Researcher: The target is the endoribonuclease YbeY from the Parcubacteria group, and the binder is a 77-residue minibinder.

Target sequence: MVLAYNLTRQKVDVAKWQKLSQLFLDEQGTKGEVNLILVGDQRIRNLNKKYRRQDKVTDVLSFADGEDNQLGEVIIDYSQIIRQAQRFGHSVWQELIFITIHGLLHLMGYEDDSREGRATMIKLGEQFLDSYNIC

Starting design: MARIIAFRFREDDGEDGPAAIPLQVIADLAADADRDQLRQLVALLENYKKRYRNSPKYRGVYIYTRELLKQIRARLR

The two are predicted to dock like this:
């Protein structure tokens, strides 16, 4: 079950974001509860510093919950998503969904610290965007 | 590209703190939240409270959730 929250001042279609994220988890056969949370640069930087000891902005942080049927939280910097979308020539919406899926895959136990693991995670995200014509 | 912290909440997580690391992240977000953001975090924490209400293994998480809700609600008065 996906629950989505927008802690930014920017307008985001949270209901559609929640629905697409839930659809991805359903297709993966994944059970459990997840909180998706949008934040800005300062908050993500503070979390990254506290929990990863890296005092810099990042696009997404995932905090896994170890209890059965509990996935955890995915924290996304919406300002960074906007910048990445412009840099890569994607819509903001495409970038948001892609990065959300990346964070969800981490909660599901995927790792991107190897070439193969990263390629798998990218492929799964790209396949979902294509299957649902996310623009 | 993505910077991701993958850690799991476990019953004996030891050094990284209690079984409530995801809950600690919510507390950190609440620290400088405005009123609308605090209302959203209350809704999130009510779900935490329901999730752990009858969880003897995670009684500390339940107690911490209730305390955090009390603190946030006082700020919303």
């Amino acid at each position: 079950m996906v629950l989505a929250y927008n802690l930014t001042r920017q307008k985001v279609d949270v209901a559609k974001w929640q629905k697409l994220s839930q659809l991805f988890l359903d297709e993966q056969g994944t059970k459990g509860e997840v909180n998706l949370i949008l934040v800005g640069d300062q908050r993500i930087r503070n979390l990254n510093k506290k929990y990863r000891r890296q005092d810099k902005v990042t696009d997404v942080l995932s905090f896994a919950d170890g209890e059965d049927n509990q996935l955890g939280e995915v924290i996304i910097d919406y300002s960074q998503i906007i910048r990445q979308a412009q840099r890569f020539g994607h819509s903001v919406w495409q970038e948001l969904i892609f990065i959300t899926i990346h964070g969800l895959l981490h909660l599901m136990g995927y790792e991107d610290d190897s070439r193969e693991g990263r390629a798998t995670m990218i492929k799964l995200g790209e396949q979902f965007l294509d299957s649902y014509n996310i623009c | 590209m993505a910077r991701i912290i993958a850690f799991r909440f476990r019953e004996d997580d030891g050094e990284d703190g209690p079984a409530a690391i995801p809950l600690q992240v919510i507390a950190d977000l609440a620290a400088d939240a405005d009123r609308d953001q605090l209302r959203q975090l209350v809704a999130l924490l009510e779900n935490y409270k329901k999730r752990y209400r009858n969880s003897p293994k995670y009684r500390g998480v339940y107690i911490y959730t209730r305390e955090l809700l009390k603190q946030i609600r006082a700020r919303l008065r």

How does it sit?

Modeller: All structures and outcomes here are computed by a structure prediction model, so real binding may differ. In binder helix 1, V25 rests against target L47, Y51, F63 and I75, L29 against target L7, I37 and R43, and D28 pairs with target K50. In helix 2, L44 lies on target strand residues Y5, N35 and I37, while Y48 and R51 reach target E73 and E33. The binder's N-terminal loop stretches toward target F98 and H106.

Researcher: What does the binder variant F7M/R51M do?

Modeller: The predicted effect is neutral, so the starting design remains the running best. M7, in the N-terminal loop, gives up packing against target F63. M51 still lies against target E33 and Q70 but lacks arginine's salt bridge and hydrogen bond. Binder N47 gains a hydrogen bond to that glutamate, which may compensate.

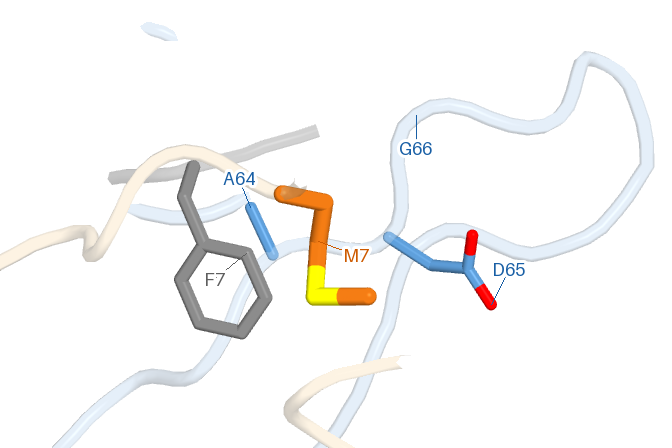
F7M near target A64, D65 and G66, with the old binder overlaid on the new pose; in close-ups, old side chains are gray, new ones orange and target residues blue. Only one of the repeated predictions is pictured each time, with dashes for its possible hydrogen bonds; only those that persist from model to model count as bonds in the text.

Researcher: And L29M/D34R?

Modeller: That is predicted to impair binding severely. M29 reaches target L47 and I75 but leaves L7, and the pose shifts. Binder D34, in the loop between helices 1 and 2, forms a salt bridge with target R9, whereas arginine puts two positive charges together. Repulsion is a plausible cause, though the edits cannot be separated.

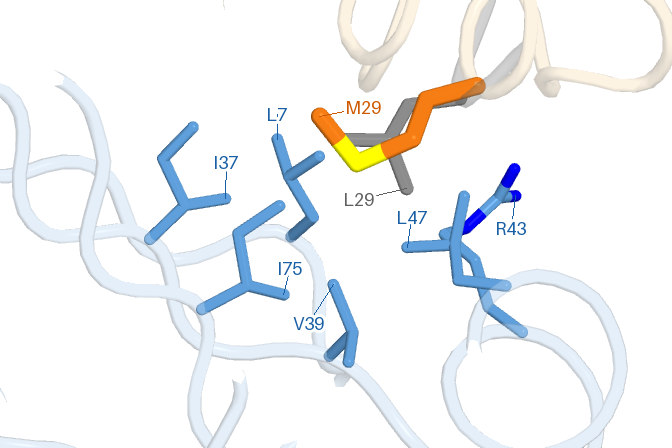
L29M among target L7, I37, R43, L47 and I75.

Researcher: What about D32T/Q37E/L44I?

Modeller: The predicted effect is positive, and this becomes the running best. At the end of helix 1, T32 replaces a salt bridge to target R43 with a hydrogen bond. E37 in helix 2 takes over the charge pairing, giving up a hydrogen bond to the target's L7 backbone. I44 keeps leucine's partners. The arginine may suit this arrangement, but no single edit can be credited.

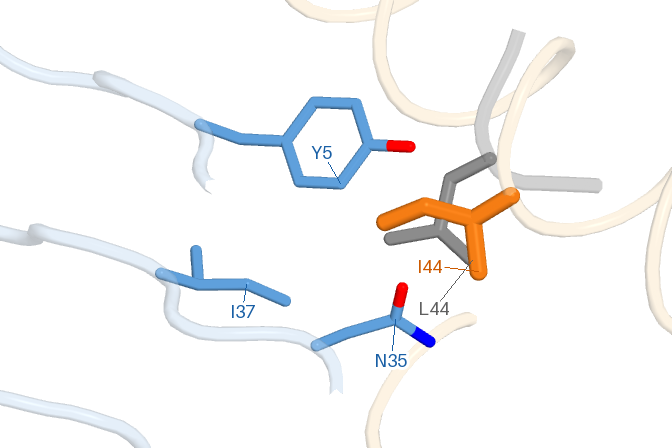
L44I against target Y5, N35 and I37.

Researcher: On that background, I4M/I26S/Q40M?

Modeller: Predicted binding is greatly impaired. M4 moves from target S62 and H106 to V60, I99 and H102. S26 in helix 1 hydrogen-bonds to target E73 instead of packing against it. M40 in helix 2 loses contact with target Y5 and cannot make glutamine's hydrogen bond to the N6 backbone. Binder L29 and I44 also lose contacts, suggesting a looser fit for both helices.

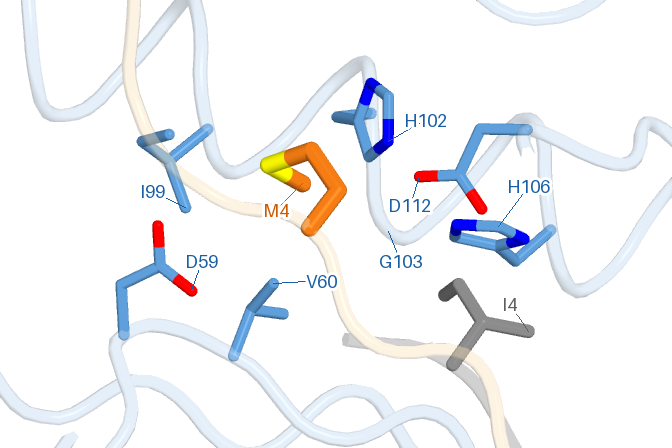
I4M near target V60, I99, H102 and H106, with the old binder overlaid.

Researcher: How does A2P/R3E fare?

Modeller: No real change is predicted. P2 finds target F88, and position 3 goes from grazing target R52 to grazing R118. This end of the binder seems to contribute little.

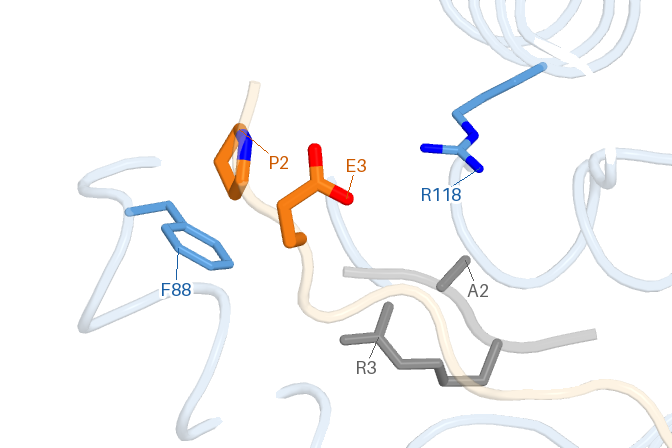
A2P/R3E with target F88 and R118, with the old binder overlaid.

Researcher: And R3E/Y48K?

Modeller: The predicted effect is neutral, and the running best stands. E3 forms a salt bridge with target R52, and K48 replaces a hydrogen bond to target E73 with salt bridges to D65 and E73. Binder I26 loses its contact with that glutamate. Complementary charges evidently do not guarantee a predicted gain.

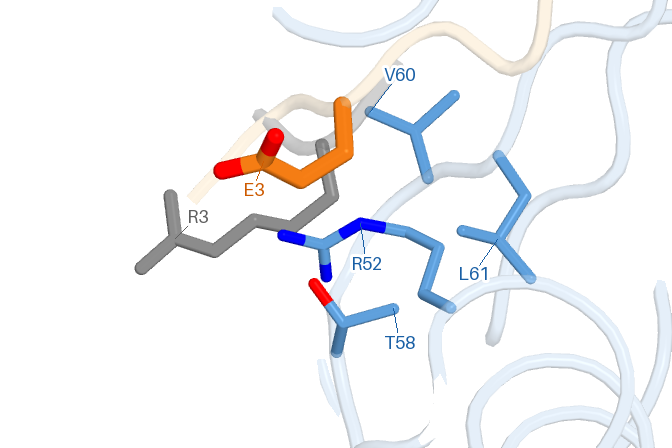
R3E beside target R52, T58, V60 and L61.

Researcher: What happens with A2L/R3A/T32V?

Modeller: It is predicted to impair binding. Positions 2 and 3 have little contact before or after. Valine resembles threonine in shape but has no hydroxyl, so V32 merely rests against target R43, without the earlier hydrogen bonds. Binder L29 also leaves target L7. The polar loss at 32 is the likeliest explanation, though it is not isolated.

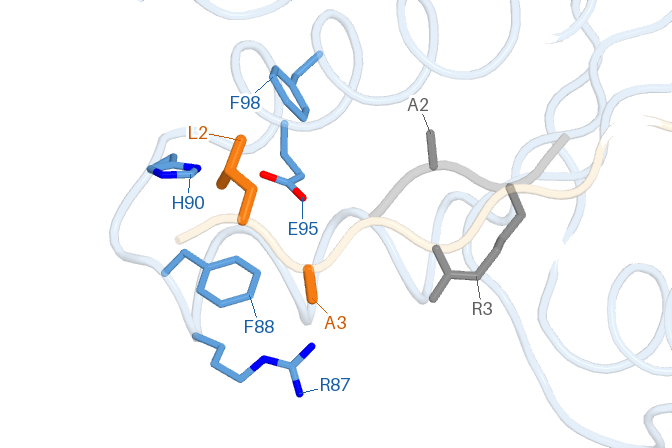
A2L/R3A with target R87, F88 and F98, with the old binder overlaid.

Researcher: And P22I/N47R?

Modeller: This pair is predicted to improve binding and is carried forward as the running best. I22 keeps proline's contacts with target F63, D65 and E73, and may sit more comfortably in helix 1. In helix 2, N47 hardly reaches the target, whereas the longer arginine lies along target L3 and forms a salt bridge with E33. Binder P18 and Y48 also gain contacts, with target D65 and N35 respectively.

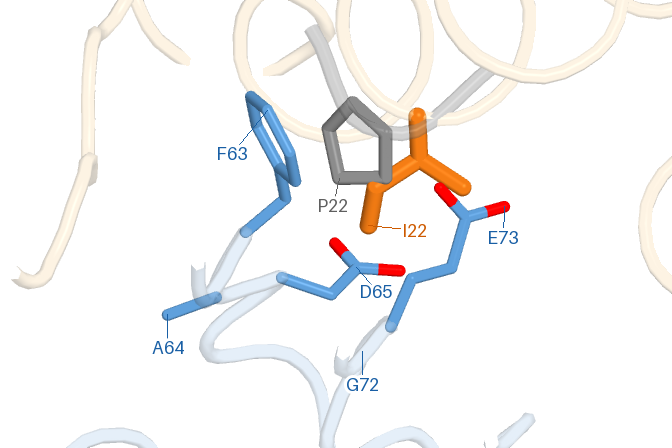
P22I against target F63, D65 and E73.

Researcher: What does A2P/I5E do from there?

Modeller: Predicted binding is essentially unchanged. Position 2 has no lasting contact either way. Loop residue 5 goes from brushing target R52 to a backbone hydrogen bond with D59, which requires no particular side chain.

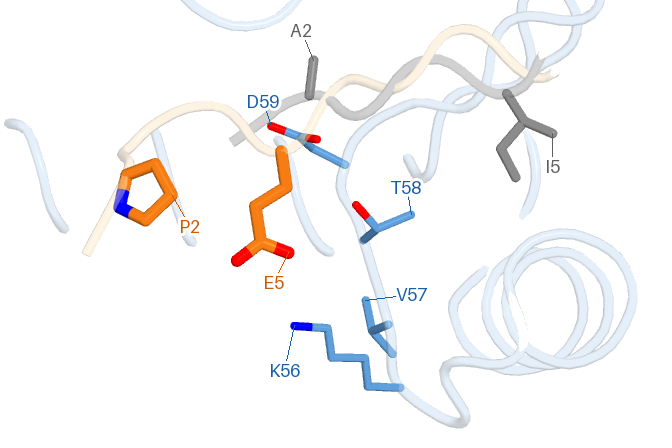
A2P/I5E near target T58 and D59, with the old binder overlaid.

Researcher: And A2V/R3H?

Modeller: The predicted effect is again neutral. Both positions start out free of the target. V2 now meets target I99 and H102, and the H3 backbone bonds to target D59. The loop appears to swap partners with little consequence.

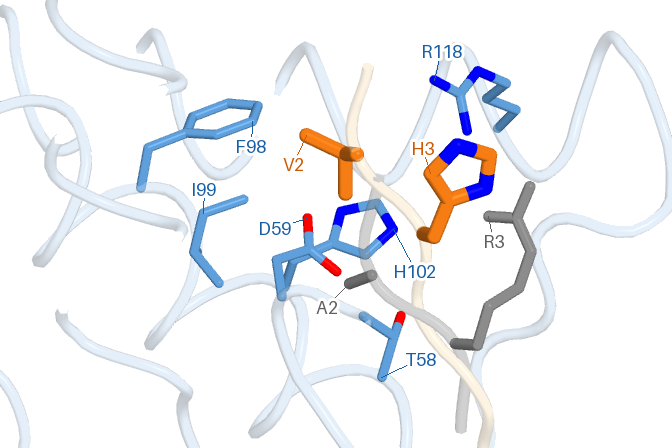
A2V/R3H near target D59, I99 and H102, with the old binder overlaid.

Researcher: What about M1I/D28M/E37G?

Modeller: The predicted effect is strongly negative. I1 keeps target F98 and adds E126. M28, however, lies against target N46 and L47, without aspartate's salt bridge to K50 or hydrogen bond to Y51. G37 has no side chain to pair with target R43, and glycine tends to destabilize helices. The pose shifts, plausibly because both acidic anchors are gone.

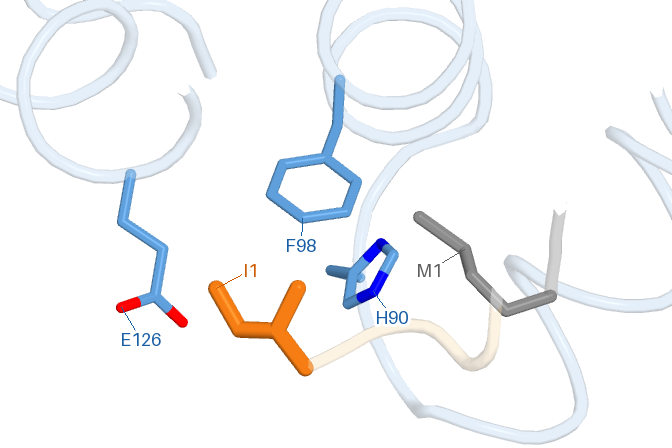
M1I with target H90, F98 and E126, with the old binder overlaid.

Researcher: And A2K/D28N/Y48M?

Modeller: Here a large impairment is predicted. K2 only skims target F88. N28 is close to aspartate in size but uncharged, and it loses target K50 and Y51. M48 loses tyrosine's hydrogen bonds to target N35 and E73 and finds no replacement. Either polar loss could account for the result.

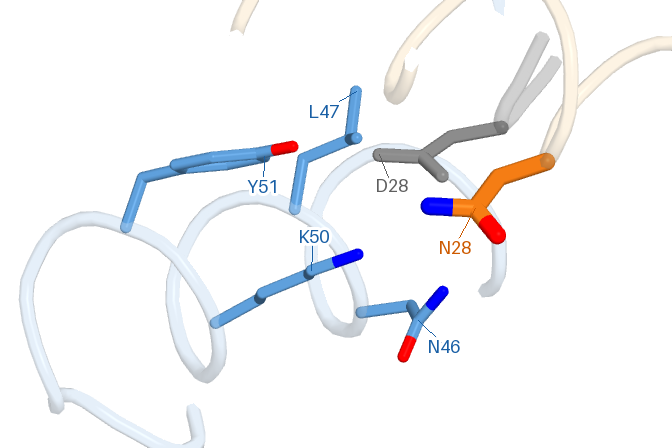
D28N near target N46, L47, K50 and Y51.

Researcher: How about I22T/L29V/R47Y?

Modeller: Those edits are predicted to impair binding substantially. T22 hydrogen-bonds to target E73 and touches I37, but leaves F63 and D65. The shorter V29 no longer reaches target I37, and Y47 offers target E33 a hydrogen bond in place of a salt bridge. The pose shifts and binder V25 loses target Y51, F63 and I75, suggesting that helix 1 needs its hydrophobic bulk to stay seated.

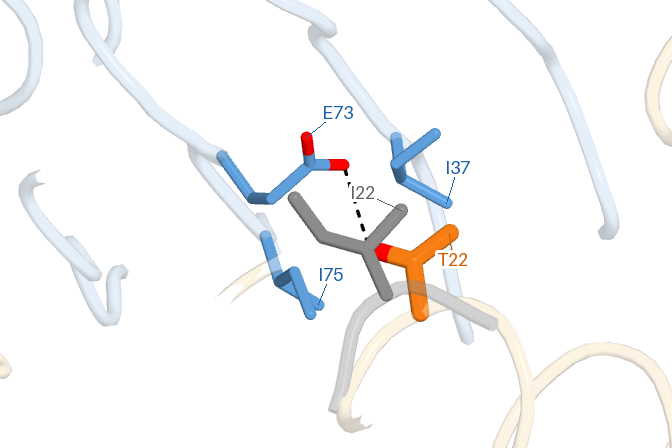
I22T with target I37, E73 and I75, with the old binder overlaid.

Researcher: And A19L/Y48I?

Modeller: The predicted effect is negative. L19 in helix 1, like alanine, only brushes the target around D65. The I48 side chain cannot hydrogen-bond to target N35 or E73, and binder P18 and I22 both lose target D65. Together with the methionine variant, this suggests that position 48 needs a polar tip.

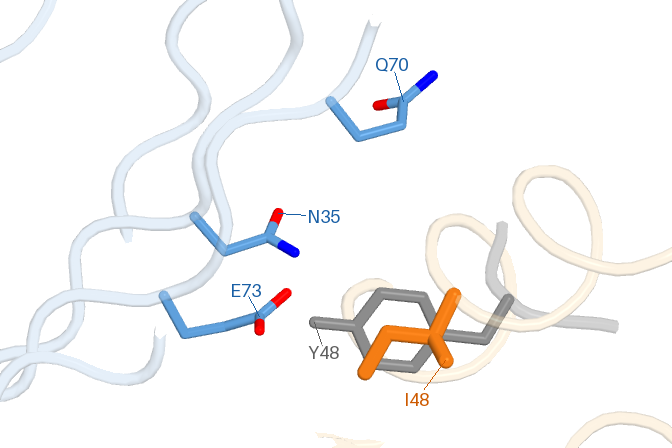
Y48I near target N35, Q70 and E73.

Researcher: What does R51Y/Y52F do?

Modeller: It leaves predicted binding about level. Y51 gives up the salt bridge to target E33 and the hydrogen bond to the N69 backbone, but packs against E33 and L71. F52 also meets target L71, where tyrosine only grazed D65. The new packing may offset the polar losses.

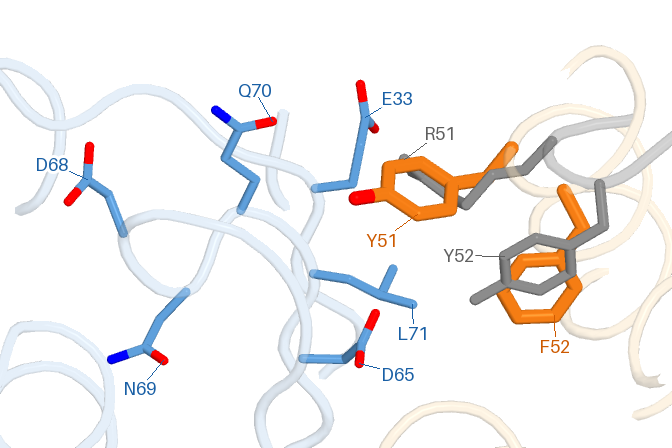
R51Y/Y52F with target E33, D65, Q70 and L71.

Researcher: And R3E/L41Q/R47Q?

Modeller: The predicted effect is sharply negative. E3 makes only a glancing contact with target D59. In helix 2, the polar Q41 loses leucine's packing against target L7, and Q47 keeps target L3 but not the E33 salt bridge. The pose shifts. Since R3E also appears in neutral variants, the helix edits are the likelier causes.

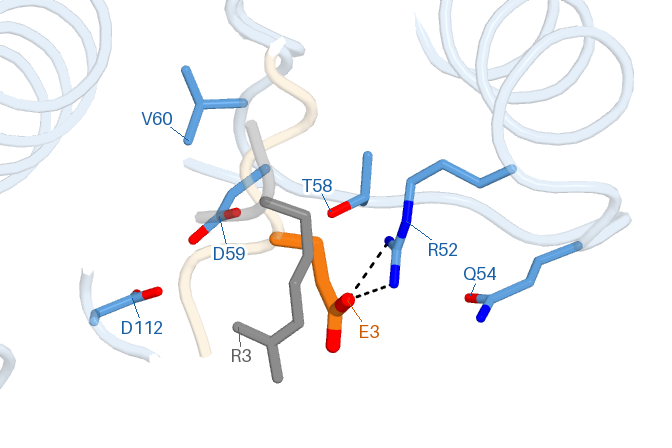
R3E near target R52, T58 and D59.

Researcher: What about Y48K/Y64N?

Modeller: This variant is predicted to improve binding and becomes the running best. K48 trades hydrogen bonds to target N35 and E73 for a salt bridge with E73. Binder R51 now pairs with target D65 and D68, and binder Y58 hydrogen-bonds to the latter, although V25 loses target I75. Position 64, in helix 3, has no lasting target contact before or after, so contacts do not explain its role. Y48K was neutral alongside R3E on an earlier background, so lysine alone cannot be credited.

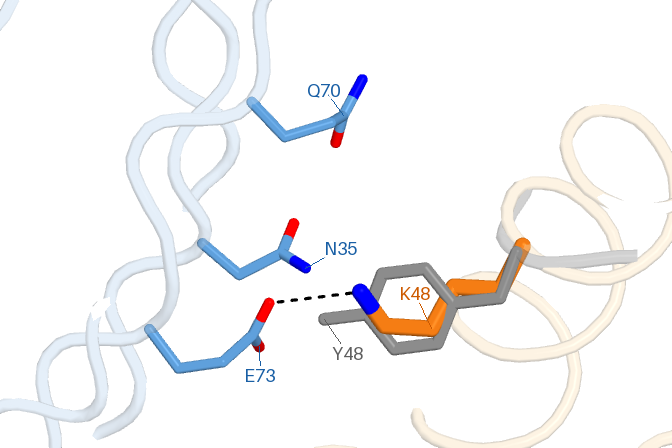
Y48K with target N35, Q70 and E73.

Researcher: Which design is best overall?

Modeller: That last variant, carrying P22I/D32T/Q37E/L44I/N47R/Y48K/Y64N. It is predicted to bind far better than the start, with a confidently modelled interface.

Final design: MARIIAFRFREDDGEDGPAAIILQVIADLAATADRDELRQLVAILERKKKRYRNSPKYRGVYINTRELLKQIRARLR

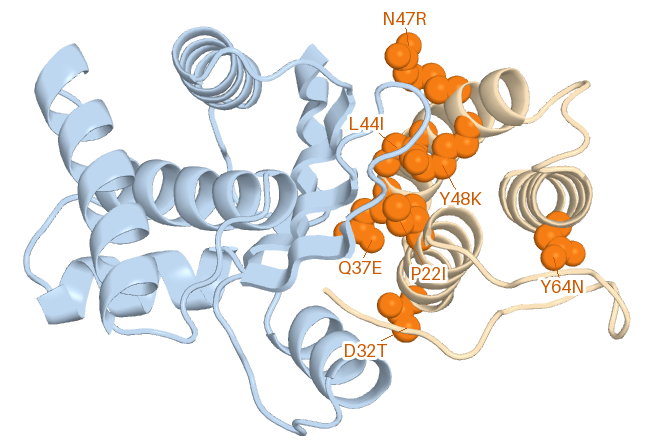
The final complex, with the target pale blue, the binder pale orange and side chains that differ from the start as orange spheres.

Researcher: So what does this target want from a binder?

Modeller: The predictions favor a hydrophobic center on two helices, ringed by matching charges. Binder I22, V25 and L29 cover target F63, L47, Y51, I37 and L7, while L41 and I44 rest on target L7, Y5 and I37.

On one side, they favor binder acids at 28 and 37, facing target K50 and R43, with a hydrogen-bonding residue such as threonine at 32. Binder Q40 bonds to the target's N6 backbone. On the other side, they favor arginine at 47 for target E33 and a long, polar-tipped residue at 48 for target E73. Position 51 is more tolerant, and edits at the N-terminal tip bring no predicted gain.

They disfavor removing those charges, nonpolar residues at 32, 40 or 48, smaller or polar replacements at 22, 26, 29 or 41, and a positive charge facing target R9. Because the edits come in groups, each of these preferences is an inference.